The binder covers a patch of human ISG15, a ubiquitin-like protein, where a small β-sheet and its bordering loops present hydrophobic side chains within a polar rim. It is an 87-residue minibinder that meets this surface mainly through its third and fourth helices.

Target sequence: GWDLTVKMLAGNEFQVSLSSSMSVSELKAQITQKIGVHAFQQRLAVHPSGVALQDRVPLASQGLGPGSTVLLVVDKCDEPLSILVRNNKGRSSTYEVRLTQTVAHLKQQVSGLEGVQDDLFWLTFEGKPLEDQLPLGEYGLKPLSTVFMNLRLRGG

Starting binder sequence: MLSEEFKKEMEEIIEEAKKQGLSEEVIEWLEKLKEIGKGIDSSDESKKNLGKSIVEQLKEMFKSGKPKNEDALSYIRFAVALLLKDQ

The two are predicted to dock like this:
């Protein structure tokens, strides 16, 4: 396993341990466990070069190893933003959301406006189904992004 | 944060870094960051939010006392990379 030092602004540091894939994904998950920030809020770089970590490249291929130091910059992502949800009839409605809220929460907002129970539809963005327990920020939503509402078939 | 506001904030940060005696390399990287931030588009909320976060984080870094040159360089280089990546 690897032990890495995670350096934050203003001198804060902490250690994380990696024992599985030695990937950026594992590193972000360990940081989430330690300080409670979601992966999409984490900006990581090699310390001290400042070279940004690439998510799909193994840590070893980016010059990191046991005892390495990374810089963490936290993006709070807590400002409200407006997105569009296009219903099954092709109409779009505006919803105020925060990237830190769950997909389940957005589904409740959509359910309230559209009058469809939240277990009777799923949402997609850029072709990906949105998973209820994940925060919206995991999917890369931007102001005025369009999310699609898809009705489940009840059988016939 | 609009590009003109970003530029003004960076000028203040550069003056503070000079006052605190940070290295010529730190100052050069701050100047580079300021120049790259001129490309912040007023219609690009992601870049405006990033610009605002960078200014806030730099101000906090210098307000907490003189940072080590290596720590400042690490962050400033990273901030440059973030502003250039947006695509």

The target's L9, L71 and V73 form the hydrophobic centre, bordered by K7, R43, the H47–P48 loop and the largely acidic stretch from D75 to E79. At the start, binder Y75 covers the centre, F78 lies across the sheet and Q57 rests against target L9. At the rim, binder D71 forms a salt bridge with target K7, and binder S74 hydrogen-bonds to target H47.

All structures and effects on binding described here are computed predictions, with no laboratory measurement behind them. Each candidate carries mutations in the binder and is compared with its parent, the best design so far.

## Candidate 1

N49→Y with E70→Y produces far looser predicted binding than the parent. Originally N49 grazes target E79 and E70 rests on target P48. The mutant cannot be placed reliably on the target, so its contacts offer no explanation and neither tyrosine can be singled out. The starting design remains the parent.

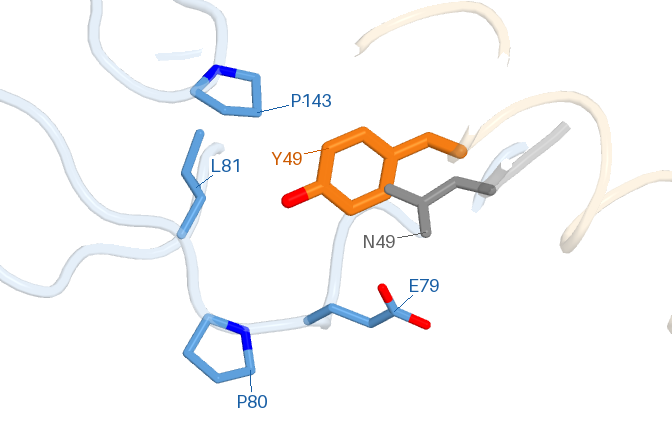
N49→Y beside target E79, P80, L81 and P143, with the old side chain gray, the new one orange and target residues blue. Dashes in these pictures mark polar contacts in a single prediction; only those that persist from model to model count as bonds in the text.

## Candidate 2

The D41→E, N49→S and M61→R mutations enhance predicted affinity. S49 gains a hydrogen bond to target D75, plausibly because its short hydroxyl side chain fits beside that carboxylate. R61 settles against target A10, whereas methionine only brushed target L9, and position 41 stays out of contact. Binder L50 and S53 also engage target D75 and K76, respectively, suggesting a better-seated helix 3. All three mutations are carried forward.

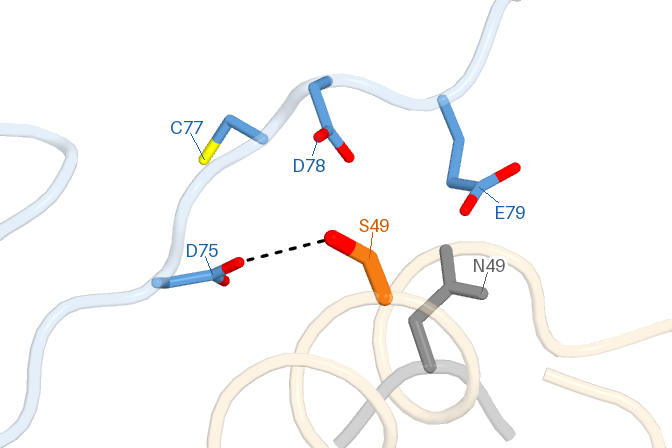
N49→S beside target D75, C77, D78 and E79.

## Candidate 3

For S49→I, Q57→I, E60→V and R61→I, the prediction is a binder far looser than the parent. The binder adopts a different pose, with V60 against target R43, V73 and D75, and I61 on target L9. Isoleucine side chains cannot replace the hydrogen bonds from S49 to target D75 or from Q57 to the backbone of target V74, which may help position the helix. The parent is kept.

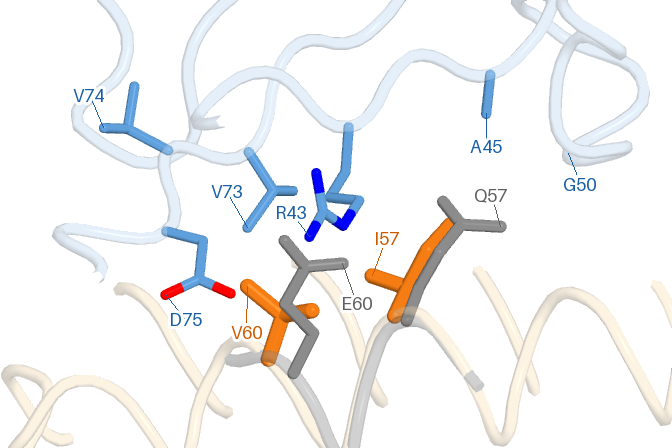
Q57→I and E60→V near target R43, V73, V74 and D75, with the old binder laid onto the new pose.

## Candidate 4

Relative to the parent, S42→A, R61→M and S74→A give looser modelled binding. A74 touches target P48 and L71 but lacks the hydroxyl that bonded to target H47. Position 61 moves from target A10 to L9, and position 42 makes no lasting contact. Either interface change could be responsible, and the set is dropped.

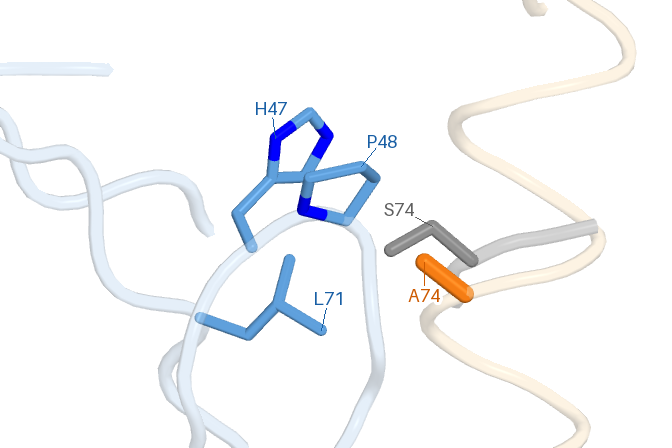
S74→A beside target H47, P48 and L71.

## Candidate 5

The E45→L and K68→N mutations slightly enhance predicted affinity. L45 reaches target L81, where glutamate had no stable partner, while position 68 remains off the interface. A little extra hydrophobic burial may explain the gain, as may new hydrogen bonds from binder S49 to the target C77 backbone and from binder D71 to target H47. This candidate becomes the parent.

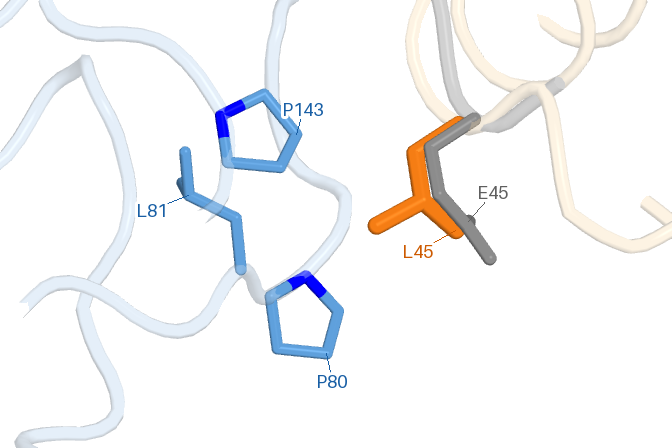
E45→L beside target P80, L81 and P143.

## Candidate 6

With S53→K, Q57→M and Y75→D, the binder is expected to be far looser than the parent. The original residues hydrogen-bond to the target backbone at K76, V74 and M8, respectively, and Y75 also covers target L9 and L71. No dependable pose emerges for the mutant. Disturbing both helices at once may be too costly, and the parent stands.

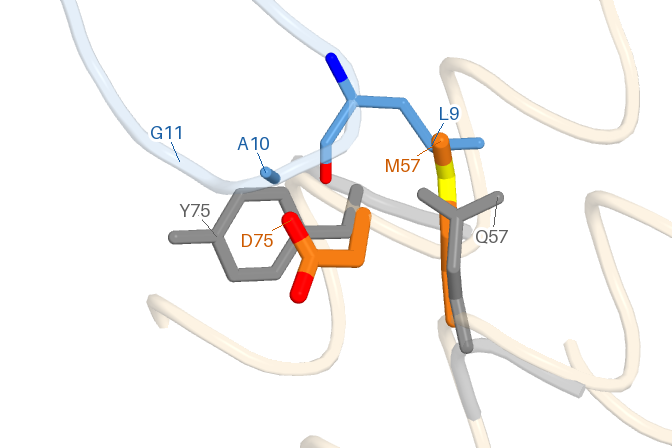
Y75→D and Q57→M near target L9, A10 and G11, with the old binder laid onto the new pose.

## Candidate 7

R61→E with Y75→F produces predicted binding about equivalent to the parent's. F75 keeps the ring contacts with target K7, M8, L9 and L71 but loses the hydrogen bond to the M8 backbone, suggesting that the hydroxyl is dispensable here. Position 61 exchanges target A10 and G11 for L9. Neither mutation is retained.

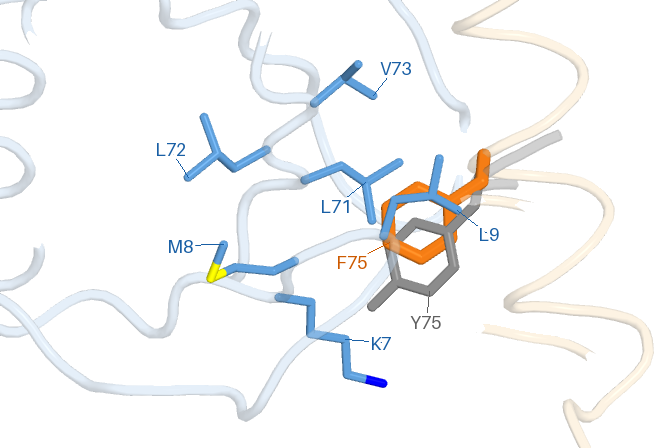
Y75→F beside target K7, M8, L9 and L71.

## Candidate 8

The Q57→E and R61→F mutations are roughly neutral for predicted affinity. E57 gives up glutamine's hydrogen bond to the target V74 backbone but finds the backbone of target L9, while F61 lies against target L9 and A10. A polar side chain of glutamine's length may therefore preserve an anchor at this position. The parent is unchanged.

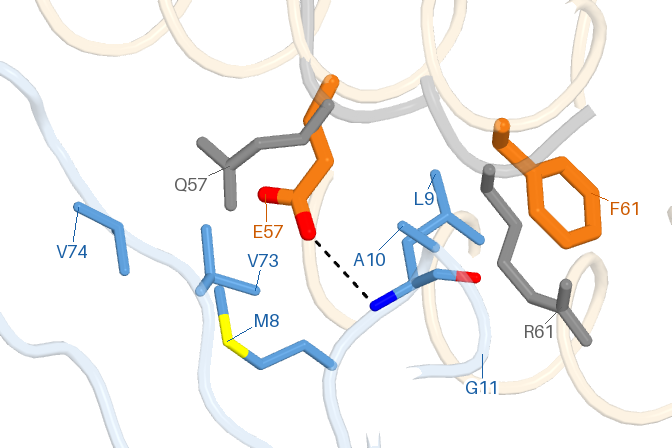
Q57→E and R61→F beside target L9, A10, G11 and V74.

## Candidate 9

For L2→S, L22→E, S74→A and Y75→E, the computed outcome is a binder tighter than the parent. E75 hydrogen-bonds to the target backbone at L9 as well as M8, and still touches target L71. Binder R61 gains hydrogen bonds to the target backbone from M8 to A10. A74 trades its predecessor's bond to target H47 for contact with target L71, while positions 2 and 22 stay out of contact.

The polar network along the target backbone is a plausible cause, although no mutation is isolated. S74→A also appears in the unfavorable candidate 4, a reminder that a group's result need not describe each member. All four mutations pass into the new parent.

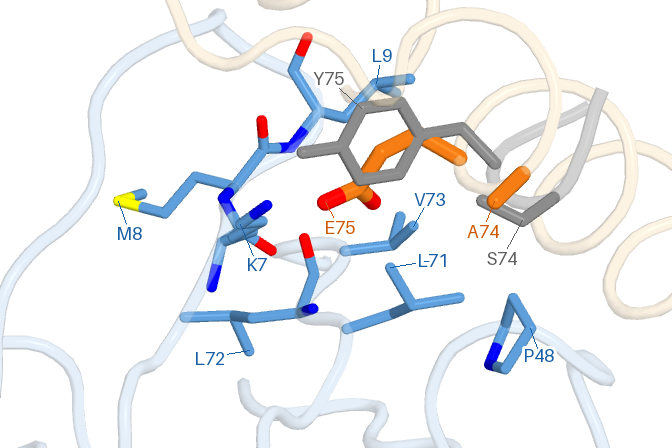
Y75→E and S74→A beside target M8, L9, P48 and L71.

## Candidate 10

Compared with the parent, L50→Y, Q57→T, N68→L and F78→S produce far looser predicted binding. F78 spans target R43, L44, A45, L71 and V73, whereas serine reaches only L71. T57 loses the bond to the target V74 backbone. Y50 adds contacts with target R43 and V73, apparently too little to compensate, and L68 contributes none. The set is discarded.

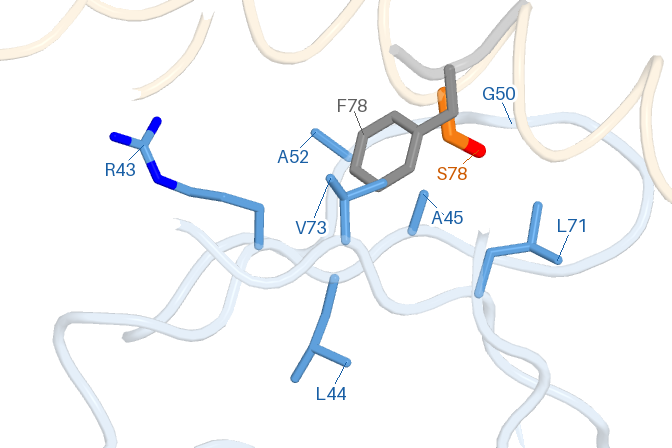
F78→S beside target R43, L44, A45, L71 and V73.

## Candidate 11

The S49→H and A79→I mutations reduce modelled affinity. In this parent S49 hydrogen-bonds to target D75 and E79, while the bulkier histidine merely leans on target C77. I79 makes fuller contact with target L9 than alanine does, but binder I54 loses its own contact there. The lost polar bonds may thus go uncompensated, and the parent is kept.

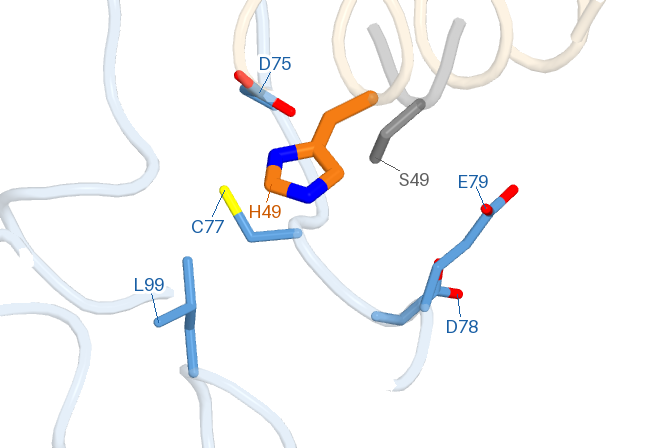
S49→H beside target D75, C77, D78 and E79.

## Candidate 12

With Q57→F and N68→H, the binder is predicted to be far looser than the parent, and no credible pose is found. N68 has no lasting target contact, so suspicion falls on position 57. Glutamine fits among target L9, A10 and V74, where a rigid ring may be too bulky and cannot supply the same hydrogen bond. Neither mutation is kept.

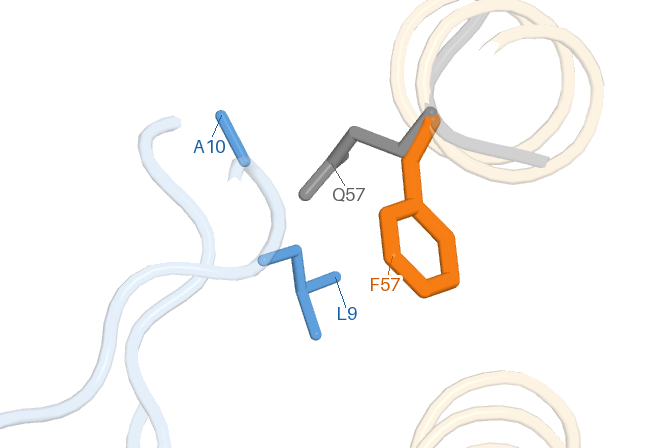
Q57→F near target L9 and A10, with the old binder laid onto the new pose.

## Candidate 13

R61→M, N68→K, N69→D and I76→A give looser computed binding than the parent. M61 retains the main-chain bond to target A10 but loses arginine's bonds to the target M8 and L9 backbone. Binder E75 also lets go of target M8, so a thinner polar network may contribute. Positions 69 and 76 lose only glancing contacts, and position 68 has none. The parent stands.

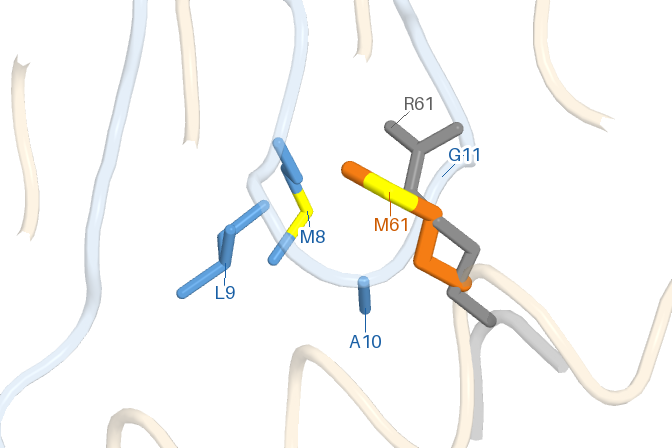
R61→M beside target M8, L9, A10 and G11.

## Candidate 14

The E22→F, R61→Q, N68→K and E75→A mutations leave predicted affinity about unchanged. Q61 preserves the contacts with target A10 and G11, A75 touches only target L9, and positions 22 and 68 remain unengaged. The hydrogen bonds from positions 61 and 75 to target M8 and L9 vanish, so that network appears not to be essential. A new salt bridge from binder K52 to target D78 might compensate, but candidate 13 has it too, and the contacts do not fully explain the result. The parent is retained.

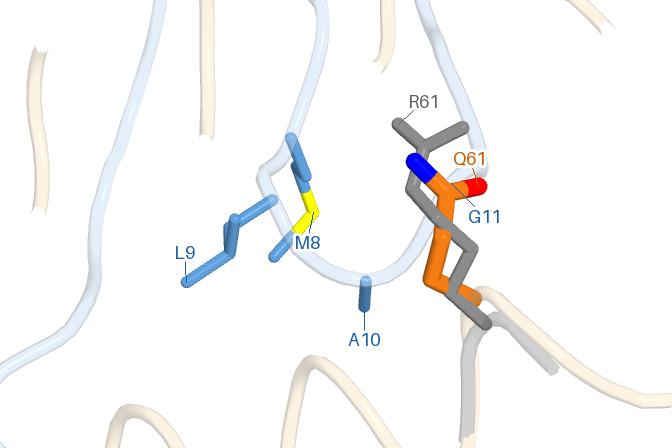
R61→Q beside target M8, L9, A10 and G11.

## Candidate 15

For Q57→M, R61→F and F78→M, the expected result is a binder far looser than the parent. The pose shifts, and M78 sits at target P48 and G50 instead of across the sheet. M57 keeps only target L9, and F61 has no stable partner. Because R61→F is tolerated in candidate 8, the other two mutations are the likelier causes, although that parent differs. The set is dropped.

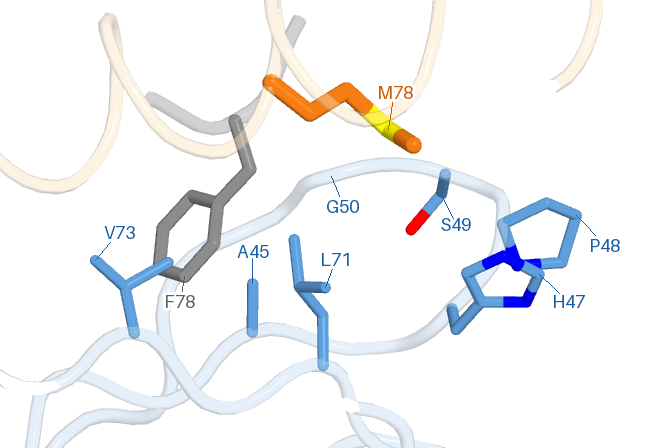
F78→M beside target A45, P48, G50, L71 and V73.

## The resulting design

Candidate 9 is the best design overall, with predicted binding far better than the start and a confidently modelled interface. It carries L2→S, L22→E, D41→E, E45→L, N49→S, M61→R, K68→N, S74→A and Y75→E.

Final binder sequence: MSSEEFKKEMEEIIEEAKKQGESEEVIEWLEKLKEIGKGIESSDLSKKSLGKSIVEQLKERFKSGKPNNEDALAEIRFAVALLLKDQ

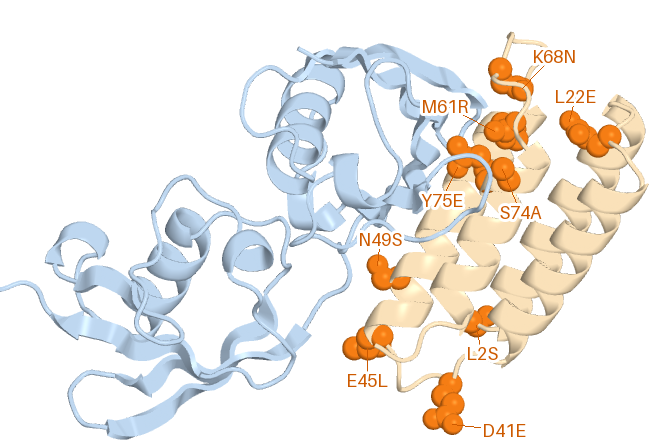
The whole final complex, with the target pale blue, the binder pale orange and side chains that differ from the start as orange spheres.

The predictions favor a binder that covers ISG15's hydrophobic centre and hydrogen-bonds to the backbone and acidic side chains around it. Since every candidate combines mutations, the preferences at single positions are inferences.

On binder helix 4, they favor a broad aromatic side chain at 78, flanked by A74 and L82, with nearby D71 paired to target K7. On helix 3, they favor small polar residues at 49 and 53 facing the target's D75–E79 loop, hydrophobic residues at 54 and 58 against target L9, and glutamine at 57, where glutamate is tolerated. Binder R61 and E75 suit the target backbone from M8 to A10, though both positions accept alternatives. The changes to avoid are bulky residues at 49, hydrophobic or shorter ones at 57, methionine at 61 and loss of the ring at 78.